Antibody Fv variants against proteinase inhibitor I13

The starting design is an antibody Fv that sits across a strand, a helix and neighbouring loops of proteinase inhibitor I13 from Pentapetalae. All structures and binding effects described here are computed predictions, and none has been measured.

Target: MASICEQVEQGKTSWPELVGETGECAATTIKNENPLVNTRIILEGTVIPLIYICDRVLIWVNDKGITIQTPTIG

Starting design: VH: QVQLVQSGAEVKKPGASVKVSCKAFGYTFTSNRMHWVRQAPGQGLEWVGWIRPLDGGTNYAQKFQGRVTMTRDTSISTAYMELSRLRSDDTAVYYCARESEYVPTLAIWGQGTMVTVSS VL: DIQMTQSPSSVSASVGDRVTIACRASESVATFLNWYQQRPGKAPQLLIYAASLLHSGVPSRFSGSGSGTDFTLTINSLQPEDFATYYCQQDLTSPYTFGGGTKLEIK

Computed backbone of the complex, before any changes:
């Protein structure tokens, strides 16, 4: 049985086309395109541990909720 | 239209168990965790736990560990919360709530199920 | 567990007023802080996530601010439909605890 990480990594892992979209729209698209990932919208400047999480997609947004960098698994 | 529909009100005696259901409509049931939150009459919200329908994994608040069991049936898109060894202070409305796609925030809520525990 | 403390427990205000509600976490939750509105007899509804981001469809008179341990919900022009109880919730780590609520009453 493939682990959840193995299953997630077989799907789409990066969404450069979503830069400039709202974080909410980006999250919906990401979940539709890889249903195994968990998205989290996070405000630019937030300090979080720099660690790899194989089923997480961080969606960094500005204070208007607009995606400001490519959402990628990690 | 995303919607959560819960089972009807329950009246139970102390020491019994209750099982509340939450049927999901309008999205892929296995794609989002389902949370349970309760609210005693006139009181605030209290987080009980979540279930991940994809694999049945759960996470419970320590207060409920050993008394709560969350399950799901993916064939009918339904989540369940069972609370055992009921006591009068378990009287509350029990809500199911689905996580959003972007954070563990509770964007979609069921209508609530009143559980009354009285002798 | 992270304790969430809200103040005031209740507030009375008039239509058109600016109202602020405070929420304090017992330890830093960064910006992982949500606000919910619950009208009497209804399920809660999400207003704000990530401390300051408005949930879709929420009127712009609602705003959130803060990071770390201290957070504020502001309603800039109170409307009659804003009569409700407001809850904060941290979603940094399980258990995802709620504040005790602030009941907003319209004079």
């Amino acid at each position: 049985m493939a682990s959840i990480c193995e299953q997630v990594e077989q799907g789409k892992t990066s969404w450069p086309e979503l830069v400039g979209e709202t974080g909410e729209c980006a999250a919906t698209t990401i979940k539709n395109e890889n249903p195994l990932v968990n998205t989290r919208i996070i405000l630019e400047g937030t300090v979080i541990p720099l660690i790899y999480i194989c089923d997480r997609v961080l969606i960094w947004v500005n204070d208007k909720g607009i995606t400001i960098q490519t959402p990628t698994i990690g | 239209q995303v919607q959560l529909v819960q089972s009807g009100a329950e009246v139970k005696k102390p020491g019994a168990s209750v099982k509340v259901s939450c049927k999901a409509f309008g999205y892929t049931f296995t794609s989002n965790r389902m949370h349970w939150v309760r609210q005693a009459p006139g009181q605030g919200l209290e987080w009980v736990g979540w279930i991940r329908p994809l694999d049945g994994g759960t996470n419970y608040a320590q207060k409920f560990q050993g008394r709560v069991t969350m399950t799901r049936d993916t064939s009918i898109s339904t989540a369940y919360m069972e609370l055992s060894r009921l006591r009068s202070d378990d009287t509350a409305v029990y809500y199911c709530a689905r996580e959003s796609e972007y954070v563990p925030t509770l964007a979609i809520w069921g209508q609530g199920t009143m559980v009354t525990v009285s002798s | 567990d992270i304790q969430m403390t809200q103040s005031p427990s209740s507030v009375s205000a008039s239509v058109g007023d600016r109202v602020t509600i405070a929420c304090r976490a017992s330890e830093s939750v960064a910006t992982f802080l949500n606000w919910y509105q619950q009208r009497p007899g209804k399920a809660p509804q999400l207003l704000i996530y990530a401390a300051s981001l408005l949930h879709s469809g929420v009127p712009s008179r609602f705003s959130g601010s803060g990071s770390g341990t201290d957070f504020t919900l502001t309603i800039n022009s109170l409307q009659p439909e804003d009569f409700a109880t407001y809850y904060c919730q941290q979603d940094l780590t399980s258990p995802y605890t709620f504040g005790g609520g602030t009941k907003l009453e319209i004079k």

Residues are numbered sequentially along each chain. In CDR-H3, heavy Tyr102 lies against target Glu24, Ala27 and Ile41, with heavy Val103 and Pro104 beside target Arg40. That arginine also meets light Phe32 and forms a salt bridge with light Asp91. In CDR-H2, heavy Leu54 rests on target Leu36. Each variant is made from and compared with the reference, the best design so far.

The first variant is heavy V103Y, at a valine touching target Arg40 and Ile41. The modelled interaction gets much stronger, and this becomes the reference. Tyrosine keeps both partners, while heavy Arg52 gains a salt bridge to target Asp55, heavy Arg33 meets target Asn38, and heavy Asp55 meets target Leu36. Although backbone hydrogen bonds are lost nearby, the larger ring may seat the heavy chain better.

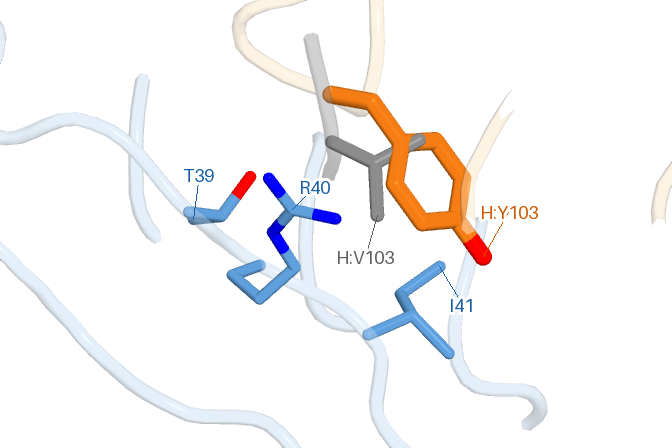
Heavy V103Y is shown with the old side chain gray, the new one orange, and target Thr39, Arg40 and Ile41 blue. Each close-up shows one of several predicted models, with close polar atoms joined by dashes; the text follows the consensus of the predictions, so the two can differ.

Light A30V enlarges a CDR-L1 alanine that rests on target Ile48. It ranks far lower than the reference. No reliable binding pose emerges, so it is only an inference that the site lacks room for a branched side chain.

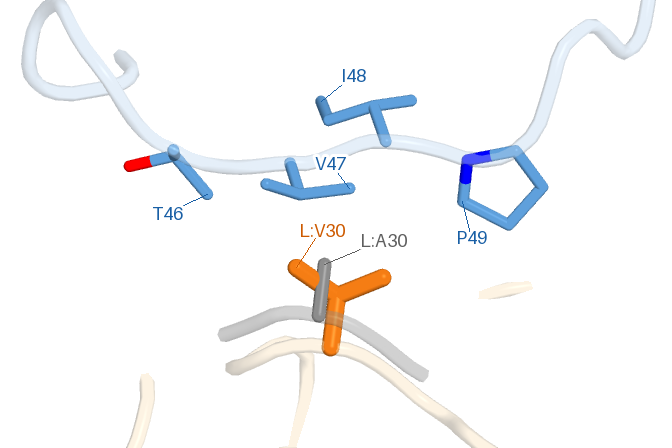
Light A30V is shown with target Thr46, Val47, Ile48 and Pro49.

Light F32I replaces the CDR-L1 ring lying against target Arg40 and Ile42. The calculation strongly disfavors it. The variant cannot be placed with confidence; a flat ring plausibly covers the arginine better than isoleucine can.

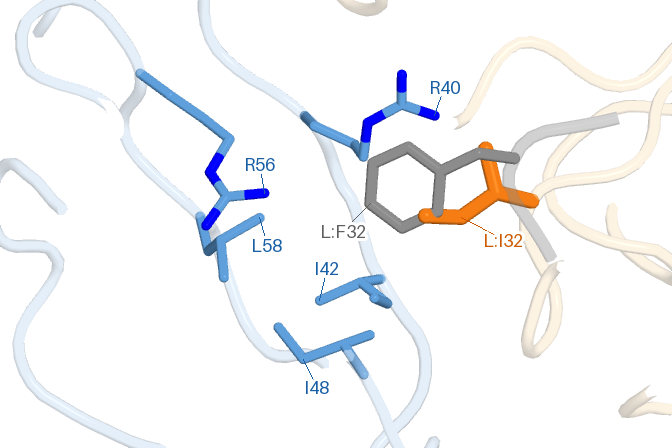
Light F32I appears with target Arg40, Ile42 and Ile48.

In CDR-L3, light D91G changes the aspartate paired with target Arg40. This variant underperforms by a wide margin in silico. Its pose is uncertain, but glycine offers the arginine no countercharge and may also loosen the loop.

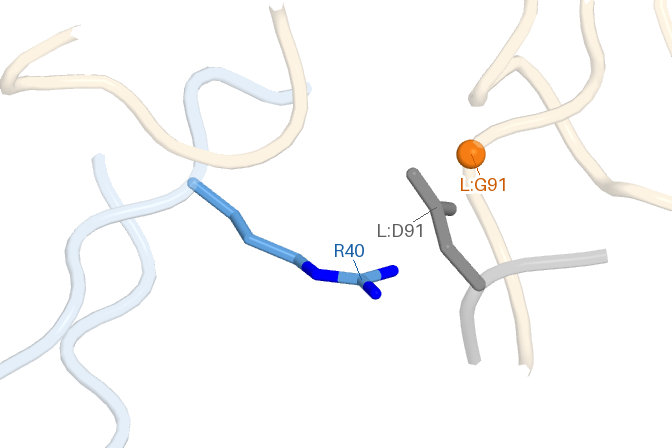
Light D91G is drawn beside target Arg40.

Heavy R52Q alters the CDR-H2 arginine that touches target Leu36 and pairs with target Asp55. It is far inferior by the score. No dependable complex is predicted, possibly because the shorter, neutral glutamine gives up arginine's contacts with nothing to compensate.

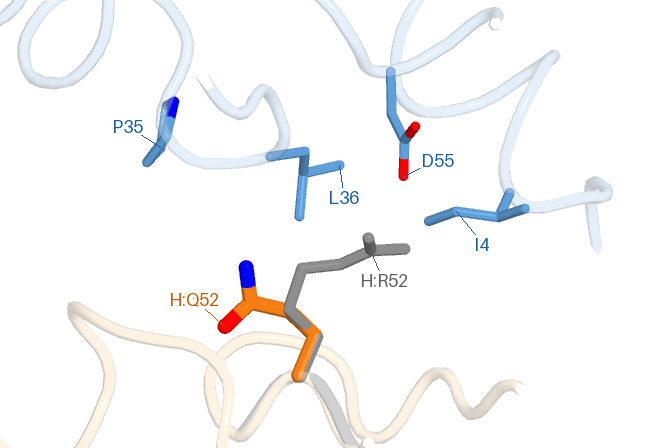
Heavy R52Q, laid onto the earlier design's pose, is shown with target Ile4, Pro35, Leu36 and Asp55.

Heavy E101S/light T31Y changes lightly engaged residues: the CDR-H3 glutamate grazes target Lys31, and the CDR-L1 threonine grazes target Arg40, Ile42 and Thr46. The modelled interaction gets much weaker. The pose is unresolved, and either the lost charge or the added bulk could be responsible.

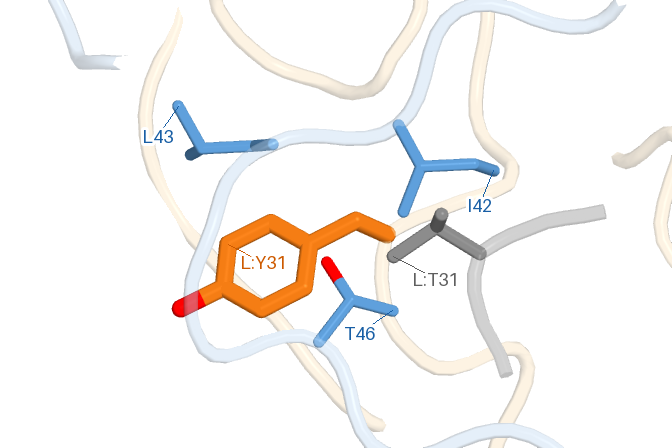
Light T31Y appears with target Ile42, Leu43 and Thr46.

Heavy R52Y puts an aromatic ring in place of the arginine contacting target Leu36 and Asp55. It ranks far lower. No convincing pose is found, which suggests that bulk alone cannot stand in for this arginine.

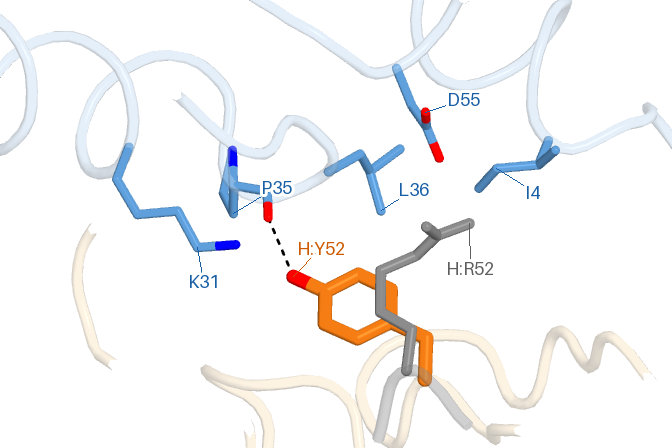
Heavy R52Y is shown with target Ile4, Lys31, Leu36 and Asp55.

Heavy R52K exchanges the same arginine, the partner of target Asp55, for lysine. The variant is strongly disfavored by the calculation. Its placement is unreliable, so positive charge alone seems insufficient; lysine has less reach and lacks arginine's flat, hydrogen-bonding head.

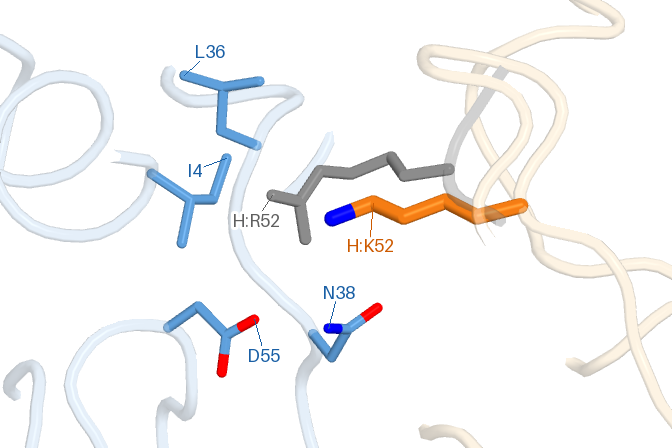
Heavy R52K is drawn with target Ile4, Leu36, Asn38 and Asp55.

Heavy Y103I replaces the tyrosine lying on target Arg40 and Ile41. It greatly underperforms in silico. Isoleucine holds only Ile41, and despite some new contacts elsewhere, heavy Arg52 loses its salt bridge and heavy Asp55 leaves target Leu36. Both contacts arrived with the tyrosine, supporting the idea that its ring helps position the heavy chain.

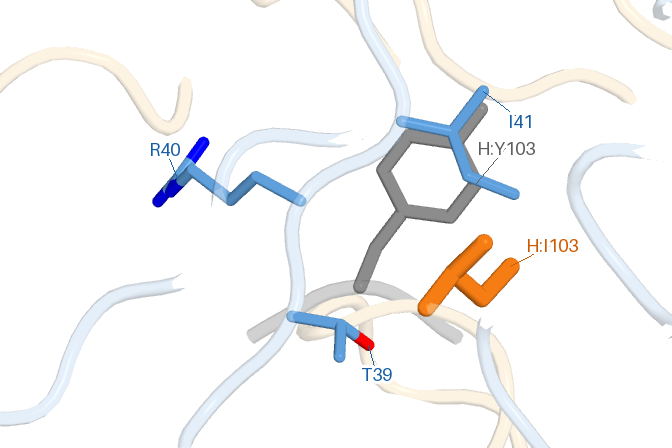
Heavy Y103I appears with target Thr39, Arg40 and Ile41.

Heavy R52I/P104V changes the arginine at target Leu36 and Asp55 together with a CDR-H3 proline that skims target Thr39 and Arg40. It ranks about level with the reference and is not carried forward. Heavy Ile52 meets target Ile4, heavy Val104 meets target Asn38 and Arg40, and heavy Arg33 and Glu99 gain hydrogen bonds. The salt bridge from heavy position 52 is thus dispensable in this combination, perhaps because the new contacts offset it.

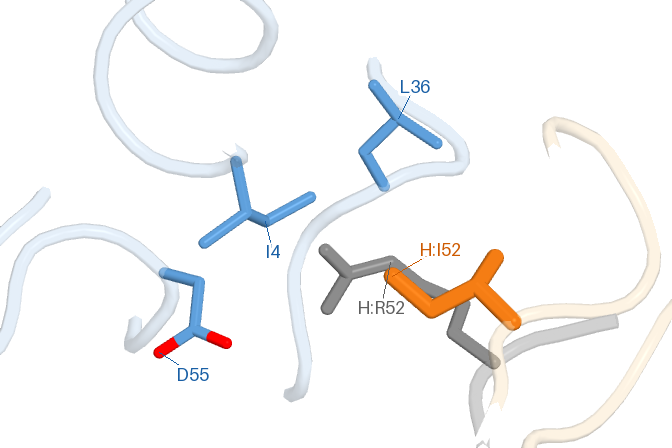
Heavy R52I is shown with target Ile4, Leu36 and Asp55.

Heavy P104N/light S28V edits that proline, near target Thr39 and Arg40, and a CDR-L1 serine in marginal contact with target Pro49. It outperforms the reference in silico and replaces it, so both edits join heavy V103Y. The asparagine settles against target Asn38, which also gains a hydrogen bond from heavy Glu99, and the valine rests on target Pro49. Matching polar with polar and nonpolar with nonpolar may explain the gain, but the edits' shares cannot be separated.

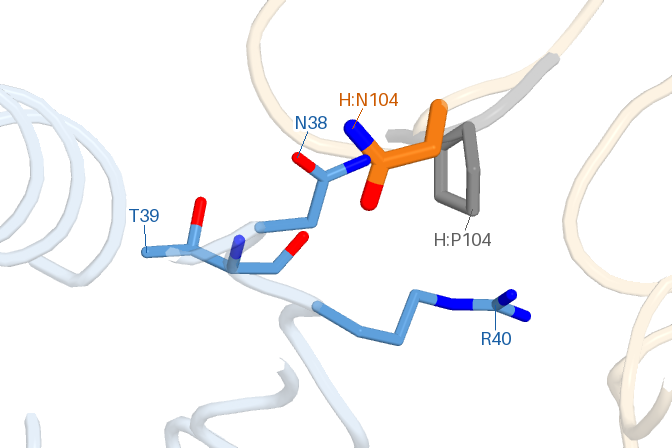
Heavy P104N is drawn with target Asn38, Thr39 and Arg40.

Heavy D55T/Y103L changes the CDR-H2 aspartate on target Leu36 and the tyrosine on target Arg40 and Ile41. The result is far inferior by the score. Both new side chains only brush the target, and heavy Arg52 comes close to the like-charged target Lys31. Lost packing and repulsion probably contribute, though neither edit is isolated.

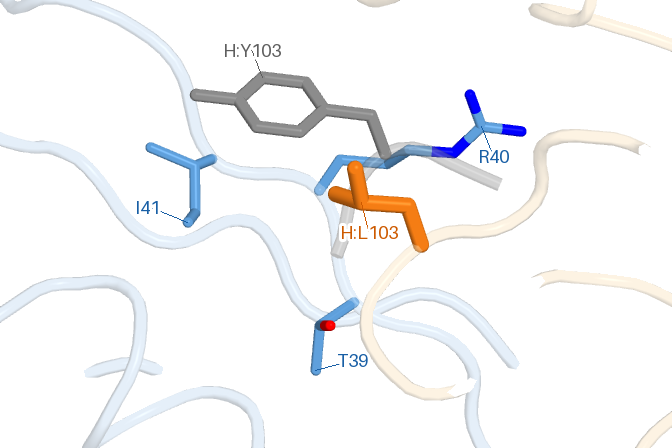
Heavy Y103L appears with target Thr39, Arg40 and Ile41.

Heavy L54Y replaces the CDR-H2 leucine covering target Pro35 and Leu36. The calculation favors it, and it becomes the reference. Tyrosine covers the same residues, while heavy Asn104 now hydrogen bonds to target Asn38 and the backbone of target Thr39. A broad ring may fit this nonpolar loop better and steady the adjoining interface.

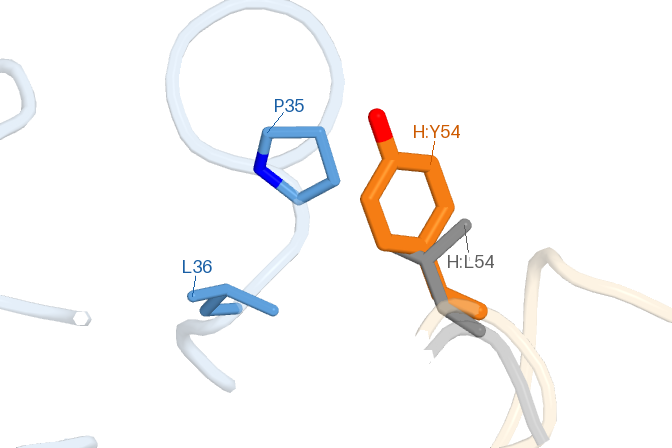
Heavy L54Y is shown with target Pro35 and Leu36.

Heavy N104F swaps the asparagine bonded to target Asn38 and Thr39 for phenylalanine. The modelled interaction is essentially unchanged, and the reference stays. The ring spreads over target Asn38, Thr39, Arg40 and Arg56, while heavy Glu99 loses its hydrogen bond. Wider packing apparently balances the lost polar contacts.

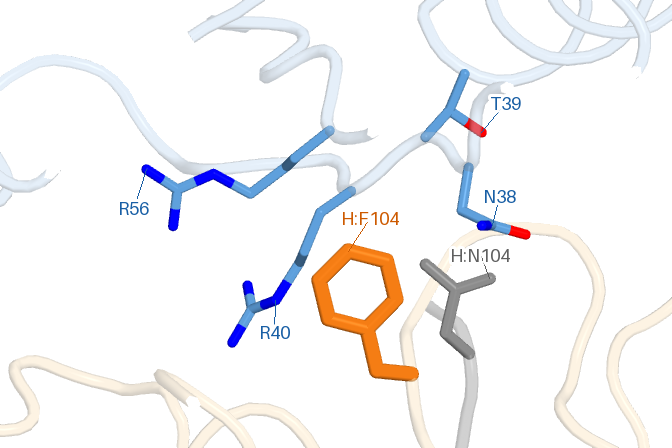
Heavy N104F is drawn with target Asn38, Thr39, Arg40 and Arg56.

Heavy N32H/Y102F alters a CDR-H1 asparagine that just reaches target Lys31 and the tyrosine on target Glu24, Ala27 and Ile41. It is about equal by the score, and neither edit is kept. Histidine makes no lasting contact, while phenylalanine retains the tyrosine's partners, suggesting that the ring matters more than its hydroxyl.

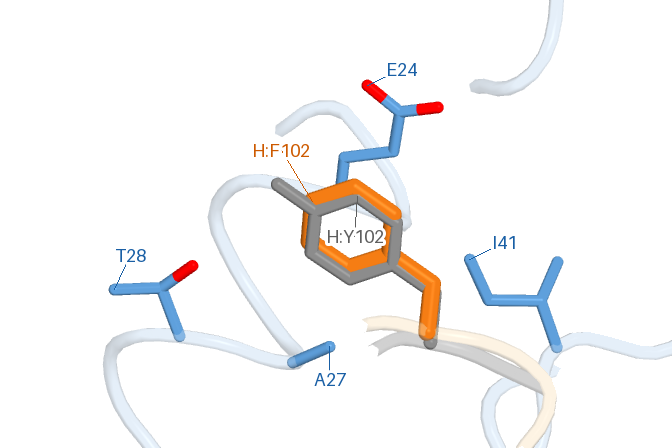
Heavy Y102F appears with target Glu24, Ala27, Thr28 and Ile41.

Heavy Y103A/light F32W changes the rings flanking target Arg40, which also touch target Ile41 and Ile42, respectively. It ranks far lower. Tryptophan keeps the phenylalanine's contacts and adds target Ile48, but alanine scarcely reaches the target and heavy Arg52 loses its salt bridge. This resembles the other losses of heavy Tyr103, although a cost from tryptophan cannot be excluded.

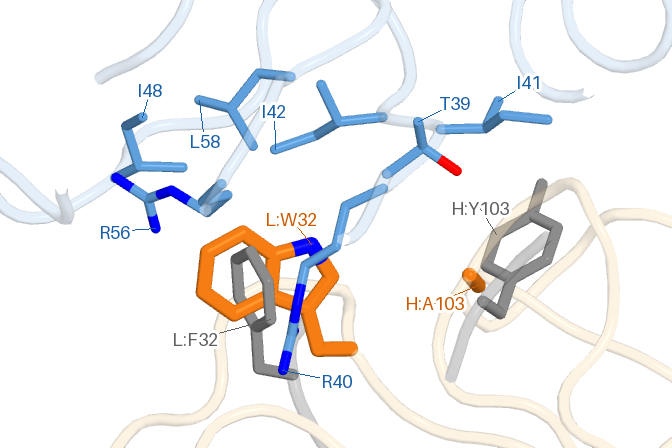
Heavy Y103A/light F32W is shown with target Arg40, Ile41, Ile42 and Ile48.

Light L92Q replaces a CDR-L3 leucine lying on target Pro49 and Ile51. The modelled interaction gets weaker. Glutamine keeps only Pro49, and heavy Tyr102 and Tyr103 lose some packing, even as light Asp91 regains its salt bridge to target Arg40. A polar amide probably suits this hydrophobic patch less well.

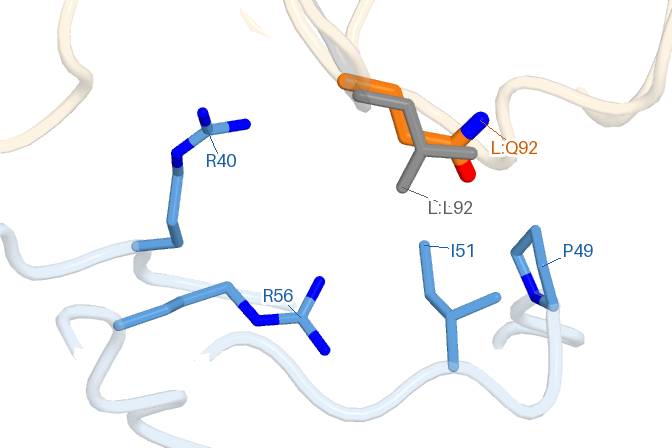
Light L92Q is drawn with target Arg40, Pro49, Ile51 and Arg56.

Heavy E101D/Y103I changes the glutamate that has a backbone hydrogen bond with target Lys31 and the tyrosine on target Arg40 and Ile41. The calculation strongly disfavors the pair. Aspartate preserves the bond, whereas isoleucine makes only glancing contact. Since heavy Y103I alone is very costly in an earlier reference, it is the likelier cause.

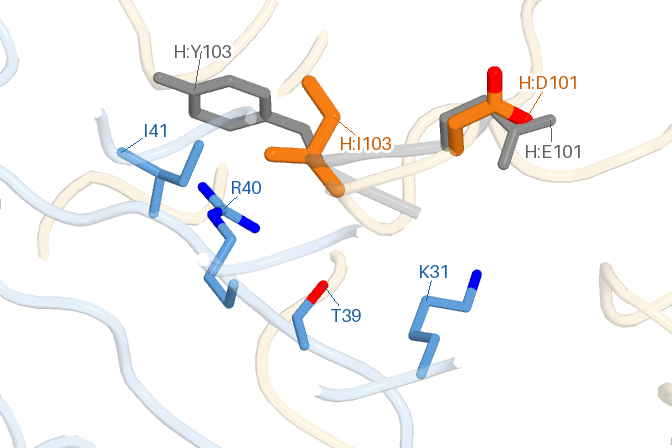
Heavy E101D/Y103I appears with target Lys31, Thr39, Arg40 and Ile41.

The best design overall carries heavy L54Y/V103Y/P104N and light S28V. It ranks far higher than the starting design, and its interface is predicted with confidence.

Final design: VH: QVQLVQSGAEVKKPGASVKVSCKAFGYTFTSNRMHWVRQAPGQGLEWVGWIRPYDGGTNYAQKFQGRVTMTRDTSISTAYMELSRLRSDDTAVYYCARESEYYNTLAIWGQGTMVTVSS VL: DIQMTQSPSSVSASVGDRVTIACRASEVVATFLNWYQQRPGKAPQLLIYAASLLHSGVPSRFSGSGSGTDFTLTINSLQPEDFATYYCQQDLTSPYTFGGGTKLEIK

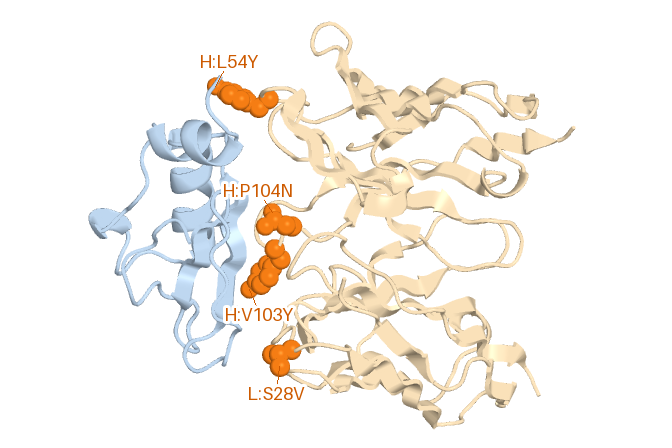
The whole final complex is shown with the target pale blue, the binder pale orange, and side chains that differ from the start as orange spheres.

Against this target, the predictions favor aromatic rings around the strand from target Arg40 to Ile42. Tyrosine at heavy 103 has the clearest support, since every design with a smaller aliphatic residue there ranks far below its tyrosine counterpart. Phenylalanine suits light 32, and either ring appears to serve at heavy 102. The target's nonpolar loops are best matched by heavy Tyr54 on Pro35 and Leu36, light Leu92 on Pro49 and Ile51, and the small light Ala30 on Ile48. Light Val28 and heavy Asn104 are favored as a pair, though heavy 104 also accepts phenylalanine.

Among charged residues, the predictions favor heavy Arg52 opposite target Asp55, and aspartate over glycine at light 91, although its salt bridge to target Arg40 comes and goes between models. They disfavor valine at light 30, isoleucine at light 32, glutamine at light 92, and the heavy E101S/light T31Y pair. They also disfavor glutamine, tyrosine or lysine at heavy 52, where the only tolerated replacement tried is isoleucine accompanied by heavy P104V.